# Substitutions in a minibinder against NsrR

The target is the HTH-type transcriptional regulator NsrR from Ferroacidibacillus organovorans.

Target sequence: MNLTLFTDYSLRTLIYLGSLEGQQKASVEQIAKAYGISHHHLVRVGQRLAKLGLIKTLRGRNGGIELAKEPADISIGWLVRELEDNMNLVDCFSGEQMCAIQGACGLQGMLAAALHAYLQVLDRYTLADVIRNRSAIAKLFADASEWPS

Starting binder sequence: GEEKKKILKDLEELRYQVEYFVMGQSQYDDEEEIEEALNELRDDFYEFAKKYGKDEFIDFYNKFYDMVKNGDENIVDAILDFFDEAIERIKQ

Folding the sequences together gives this model.
Amino acid sequence: MNLTLFTDYSLRTLIYLGSLEGQQKASVEQIAKAYGISHHHLVRVGQRLAKLGLIKTLRGRNGGIELAKEPADISIGWLVRELEDNMNLVDCFSGEQMCAIQGACGLQGMLAAALHAYLQVLDRYTLADVIRNRSAIAKLFADASEWPS
Amino acid sequence: GEEKKKILKDLEELRYQVEYFVMGQSQYDDEEEIEEALNELRDDFYEFAKKYGKDEFIDFYNKFYDMVKNGDENIVDAILDFFDEAIERIKQ
């Protein structure tokens, strides 16, 4: 089971922003360089995170992207549910496709329970938990941004 | 050399301003705020076009404005493609 690339990049964007001291702003370029990821994906990620109220974008000379919520108020389990449009492990979860043994199949029940347990683990954590050592994380990002691109 | 460096720097600044607007588009509270931001972007596009003799930036701003007003879901792709192409042309 893999999170989508979009969800992965969204989480990494929030980790980067949450690791900055004093609610500082970051550019799309800074975030992309820190993780070595596509500029194009980050523009789309930014649009979605802003719509969810998780970041704020500012134009102008000192513009950029910043967190709009406290890290402790951002649930990891909630983020994954919100960012993953479809968390069906098999087609029959959606109810949109027919399965020959629908209603009698033990596999659907087992996979639903596994998915629920996965999300329950994530529900225990917030962005604050992920970035607990933000000083060390911020230094790692600064070091990575100085690498030749 | 030095001219290409200046053009590319100005182009990247324009790109970031457009990208920040598009990313935060859902965060504008009313039409007046959107129009003010669009007018500032228009001035930025027109200034770039005039400074470097690149009328395609005026044409693109007009298309961009319409996409914003119509809620065009392809707006992110449109701005990324435009700026990628513009950067490529300047590097040639």

All structures and binding outcomes here are computed predictions, not measurements.

## Step 1

What happens with leucine in place of the binder's Val22, asparagine in place of Met23 and aspartate in place of Glu40?

Result: A large predicted loss, so the starting design remains the parent sequence, the one being built on. Met23 normally lies against the target's Val28, Val43, Gly46, Gln47 and Ile65. A short, polar asparagine probably suits this mostly nonpolar pocket poorly, but the variant cannot be placed reliably, so its contacts are unknown.

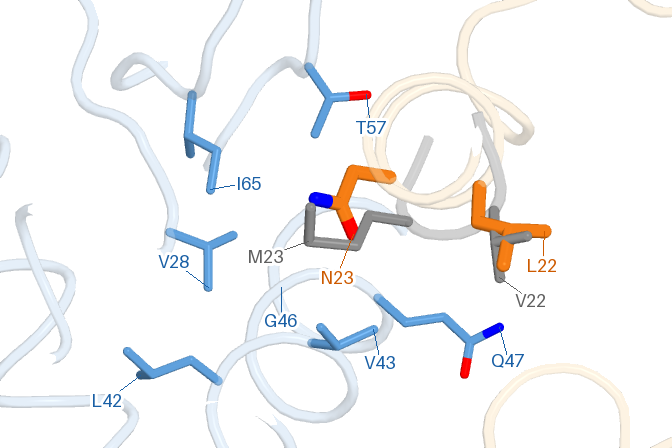
Asparagine at 23 and leucine at 22, overlaid on the parent's pose near target Val28, Val43 and Ile65, with old side chains gray, new ones orange and target residues blue. These views use one predicted model apiece and draw its polar contacts as dashes; the description keeps to bonds found in a majority of the models.

## Step 2

How does the binder fare with leucine in place of Gly24 and tyrosine in place of Leu41?

Result: It comes out far behind in the prediction and is dropped. Leu24 rests against target Thr57, but the backbone hydrogen bonds from binder positions 20 and 24 to that threonine disappear. Tyr41 makes no lasting contact. Glycine probably lets the first helix approach more closely.

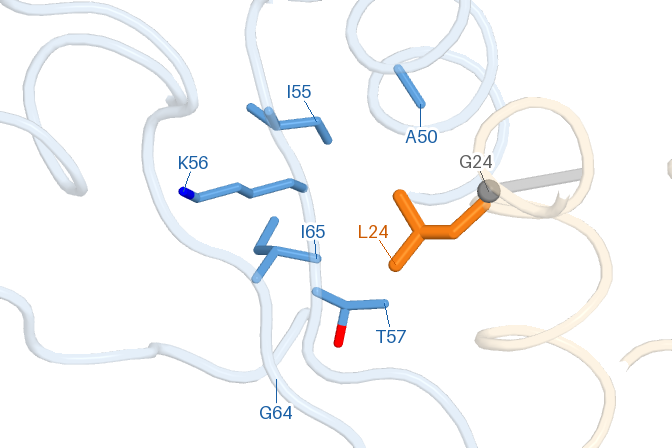
Leucine in place of Gly24, beside target Ile55, Lys56 and Thr57.

## Step 3

What about phenylalanine in place of both Gln17 and Met23, with arginine in place of Tyr20?

Result: Predicted affinity holds about level, and the parent sequence stays. Phe23 touches the same target residues as methionine, suggesting that the pocket accepts another large nonpolar group. Phe17 loses glutamine's contacts, while Arg20 takes over its hydrogen bond to the backbone of target Gly60.

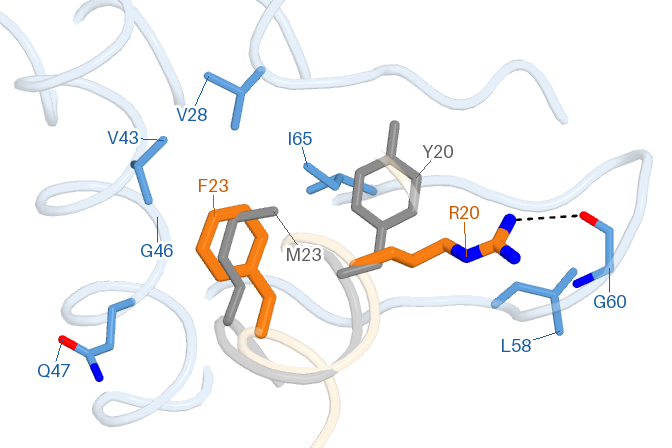
Phenylalanine at 23 and arginine at 20, with target Val28, Val43, Gly60 and Ile65.

## Step 4

What follows from phenylalanine in place of Tyr16, asparagine in place of Leu41 and tryptophan in place of Asp77?

Result: Predicted affinity falls, and none is kept. Phe16 still touches target Glu29 but lacks the hydroxyl to hydrogen-bond with it. On the fourth helix, Trp77 trades a salt bridge with target Arg44 for contact with His40. Either lost interaction could matter, while position 41 stays peripheral.

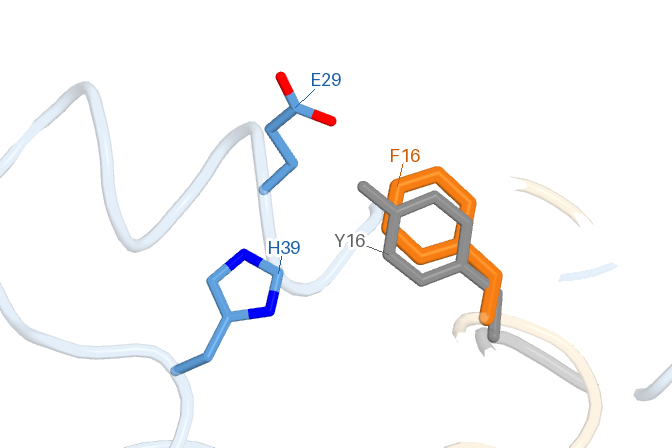
Phenylalanine in place of Tyr16, near target Glu29 and His39.

## Step 5

Where do methionine in place of Gln17, valine in place of Met23 and lysine in place of Leu80 leave the binder?

Result: It is less likely to bind, by the model, and is set aside. Val23 no longer reaches target Val28, Gln47 or Ile65, so it may underfill the pocket. Met17 also gives up the hydrogen bond to target Gly60, while Lys80 stays against target His40.

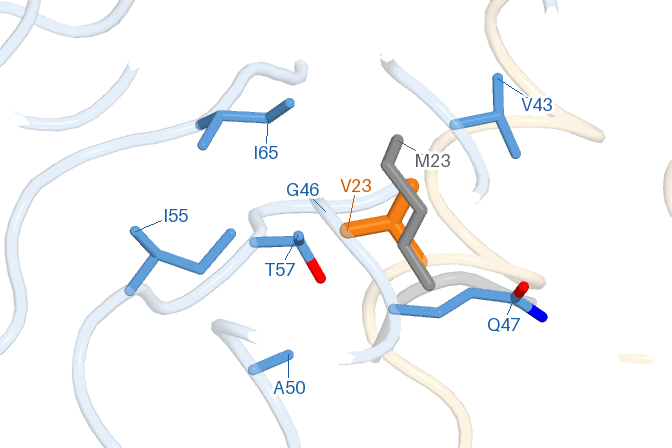
Valine in place of Met23, among target Val43, Gly46, Thr57 and Ile65.

## Step 6

What comes of tyrosine in place of Gln17 and leucine in place of Ile34?

Result: The prediction hardly moves, so the parent sequence stands. Tyr17 lies against target Gly60 and Arg61, perhaps compensating for glutamine's lost hydrogen bond. Position 34 has no stable target contact with either side chain.

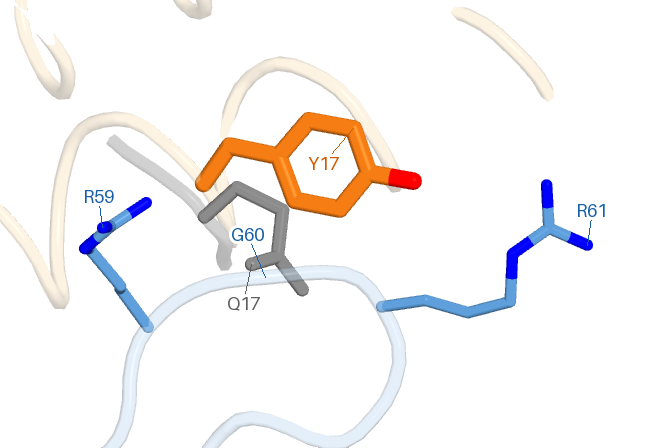
Tyrosine in place of Gln17, beside target Arg59, Gly60 and Arg61.

## Step 7

How do glycine in place of Ser26 and valine in place of Leu41 affect the binder?

Result: It comes out about even in the prediction, and neither is adopted. Ser26's contact with target Lys51 vanishes and so appears dispensable. Val41, like leucine, only grazes target Arg59.

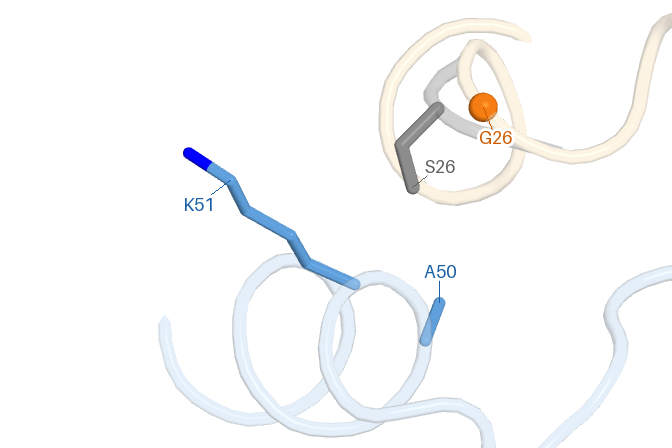
Glycine in place of Ser26, near target Ala50 and Lys51.

## Step 8

What happens with asparagine in place of Tyr16, aspartate in place of Glu33 and leucine in place of Ile34?

Result: A predicted gain, and all three enter the parent sequence. Asn16 gives up tyrosine's hydrogen bond and packing with target Glu29 and just brushes Ser27. Binder positions 33 and 34 still make no lasting contact. Elsewhere, binder Glu19 now meets target Val28, while Glu73 and Asp77 gain hydrogen bonds to target Arg44 and His40, respectively. The binder may settle differently, since the substituted residues' own contacts do not explain the gain.

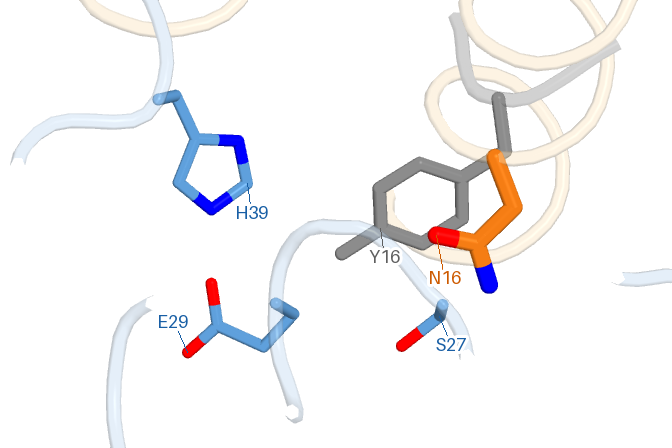
Asparagine in place of Tyr16, with target Ser27, Glu29 and His39.

## Step 9

What about tyrosine in place of Phe21, with glutamine in place of both Met23 and Glu40?

Result: Predicted affinity falls sharply, and the variant is discarded. Gln23 hydrogen-bonds to the backbone of target Val43 but loses Val28 and Ile65. Neutral Gln40 forfeits the salt bridge to target Arg59, and Tyr21 loses a marginal contact there. Both a polar group in the pocket and the missing charge are plausible causes.

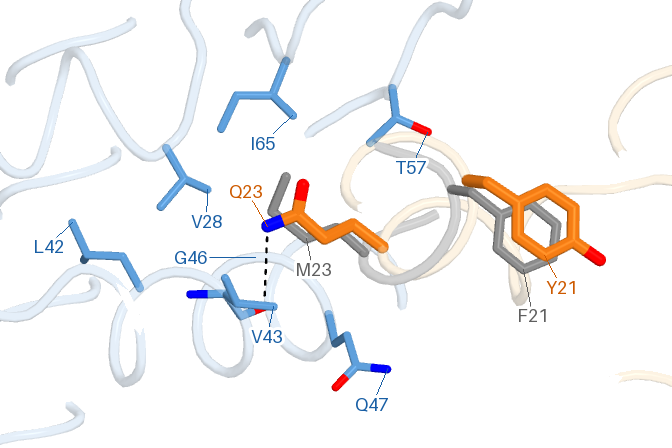
Glutamine at 23 and tyrosine at 21, with target Val28, Val43, Gly46 and Ile65.

## Step 10

How does the binder respond to lysine in place of Val22 and isoleucine in place of Val76?

Result: By the model it is far less likely to bind, so both valines stay. Val22 sits against target Gln47, and Val76 against target Val43 and Arg44. Larger residues, one of them charged, might crowd this target helix, but no dependable arrangement emerges to show it.

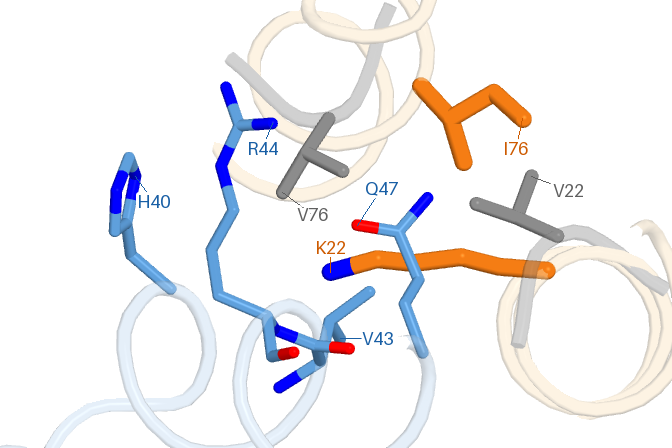
Isoleucine at 76 and lysine at 22, overlaid on the parent's pose near target Val43, Arg44 and Gln47.

## Step 11

What follows from lysine in place of Glu19 and phenylalanine in place of Tyr20?

Result: A large predicted loss leaves the parent sequence unchanged. Glu19 hydrogen-bonds to target His39 and touches Val28 and Val43, while Tyr20 covers target Arg59 and Gly63 to Ile65. The variant's placement is too uncertain to read. Reversing a charge facing this arginine-rich surface seems the likelier cause, though the missing hydroxyl may contribute.

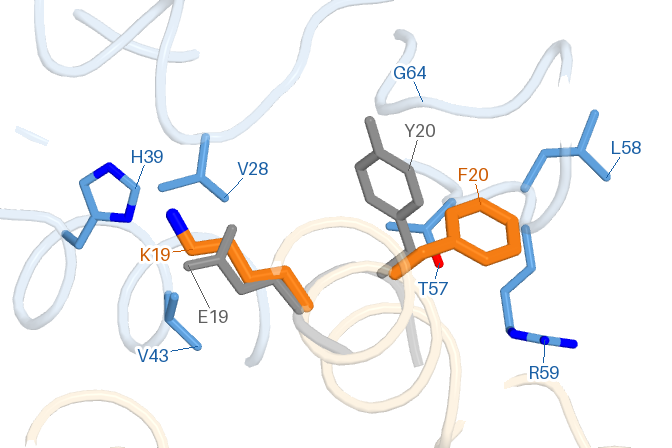
Phenylalanine at 20 and lysine at 19, overlaid on the parent's pose near target His39, Val43 and Arg59.

## Step 12

Where do histidine in place of Arg15 and isoleucine in place of Gln27 leave the binder?

Result: It comes out far behind in the prediction, and neither is kept. His15 loses arginine's salt bridge to target Glu29 and hydrogen bond to His39. Isoleucine's side chain cannot reproduce Gln27's hydrogen bonds to the target backbone at Ala50 and Ile55. Two likely anchors go at once, so their shares cannot be separated.

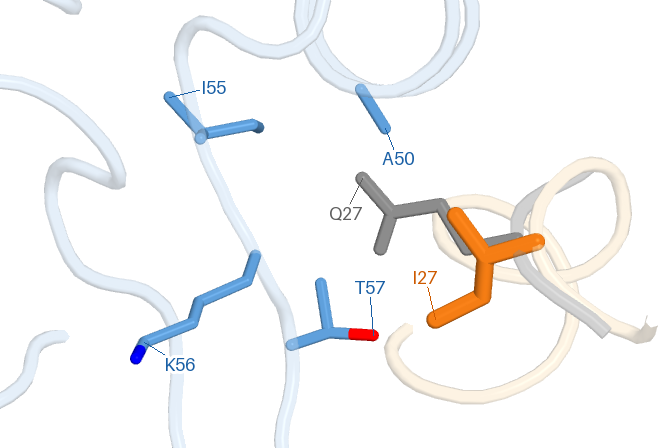
Isoleucine in place of Gln27, near target Ala50 and Ile55.

## Step 13

What comes of alanine in place of Glu19 and isoleucine in place of Leu80?

Result: Predicted affinity falls, and the parent sequence is retained. Ala19 scarcely reaches target Val28, His39 or Val43, and Ile80 keeps target His40 but loses His39. Thinner coverage of this patch may explain the loss.

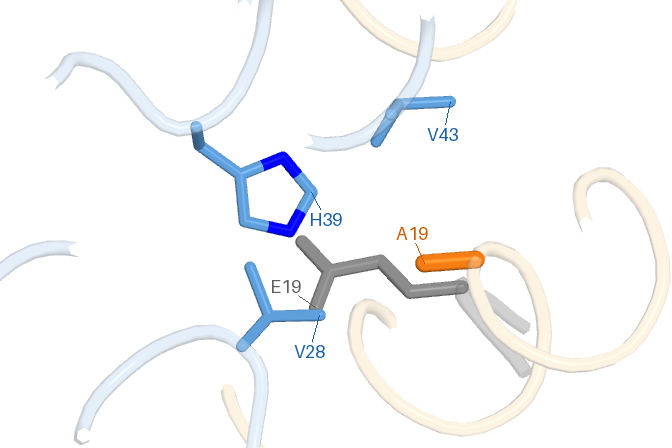
Alanine in place of Glu19, with target Val28, His39 and Val43.

## Step 14

What happens with tryptophan in place of Gln17, leucine in place of Glu19 and aspartate in place of Tyr20?

Result: Little predicted change, and nothing carries forward. Leu19 loses the hydrogen bond to target His39 but, unlike alanine, still covers Val28 and Val43, hinting that bulk matters here. Trp17 spreads along target Arg59 to Arg61. Asp20 loses much of tyrosine's packing but hydrogen-bonds to the backbone of target Gly64.

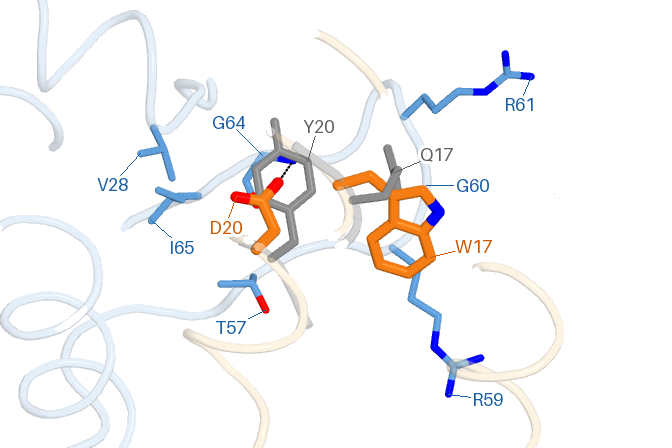
Aspartate at 20 and tryptophan at 17, with target Thr57, Arg59, Arg61 and Gly64.

## Step 15

How does the binder fare with asparagine in place of Tyr20 and threonine in place of Val22?

Result: It comes out ahead in the prediction and becomes the parent sequence. Of tyrosine's target contacts, Asn20 keeps only Gly64, and Thr22 touches target Gln47 more lightly than valine. However, binder Glu13 and Asn16 gain hydrogen bonds to the target backbone at Asn62 and Gly63, and binder Glu36 forms a salt bridge with target Arg59. Removing the ring may let this target loop settle against the binder, though neither substitution is tested alone.

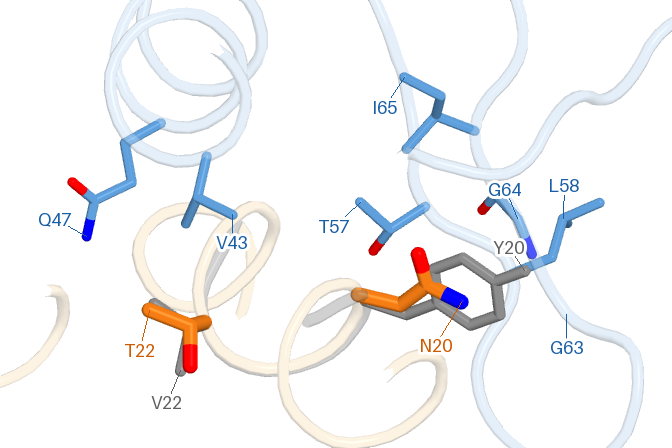
Asparagine at 20 and threonine at 22, with target Val43, Gln47, Thr57 and Gly64.

## Step 16

What about lysine in place of Glu13 and arginine in place of Gln27?

Result: A predicted loss, and both are dropped. Lys13 loses glutamate's contacts with target Arg61 and Asn62, possibly through charge repulsion. Arg27 only skims the target around Lys51, without glutamine's hydrogen bonds to Ala50 and Ile55.

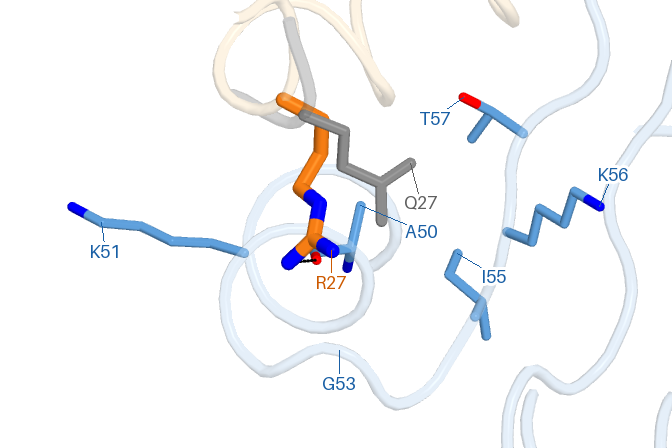
Arginine in place of Gln27, near target Ala50, Lys51 and Ile55.

## What does this target want from a binder?

The best design comes from step 15 and is far ahead of the start in the prediction. It carries Asn16, Asp33 and Leu34 from step 8, plus Asn20 and Thr22.

Final binder sequence: GEEKKKILKDLEELRNQVENFTMGQSQYDDEEDLEEALNELRDDFYEFAKKYGKDEFIDFYNKFYDMVKNGDENIVDAILDFFDEAIERIKQ

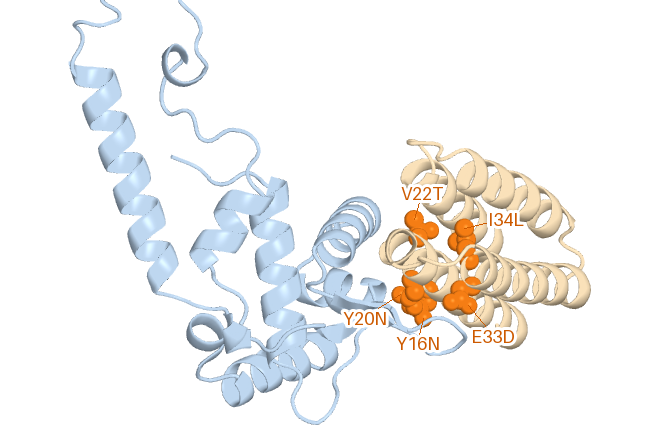
The final complex, with the target pale blue, the binder pale orange and side chains that differ from the start as orange spheres.

Because substitutions always come in groups here, preferences at single positions are inferences. On the binder's first helix, the predictions favor a large nonpolar residue at 23, methionine or perhaps phenylalanine, in the pocket lined by target Val28, Val43 and Ile65. They favor glutamate or leucine at 19, glycine at 24, arginine at 15 opposite target Glu29, and glutamine at 27 to hydrogen-bond with the target backbone. Asparagines replacing tyrosines at 16 and 20 accompany the gains, while position 17 tolerates aromatic residues.

Around that helix, the predictions favor acidic residues facing the target's arginines: binder Glu36 and Glu40 with Arg59, Asp44 and Glu47 with Arg61, and Asp77 with Arg44. Binder Val76 and Leu80 add nonpolar contact along the target helix from His39 to Arg44.

The predictions disfavor designs with a small or polar residue at 23, alanine at 19, added bulk at 22 or 24, lysine at 13 or 19, or a replacement for Gln27, Glu40 or Asp77.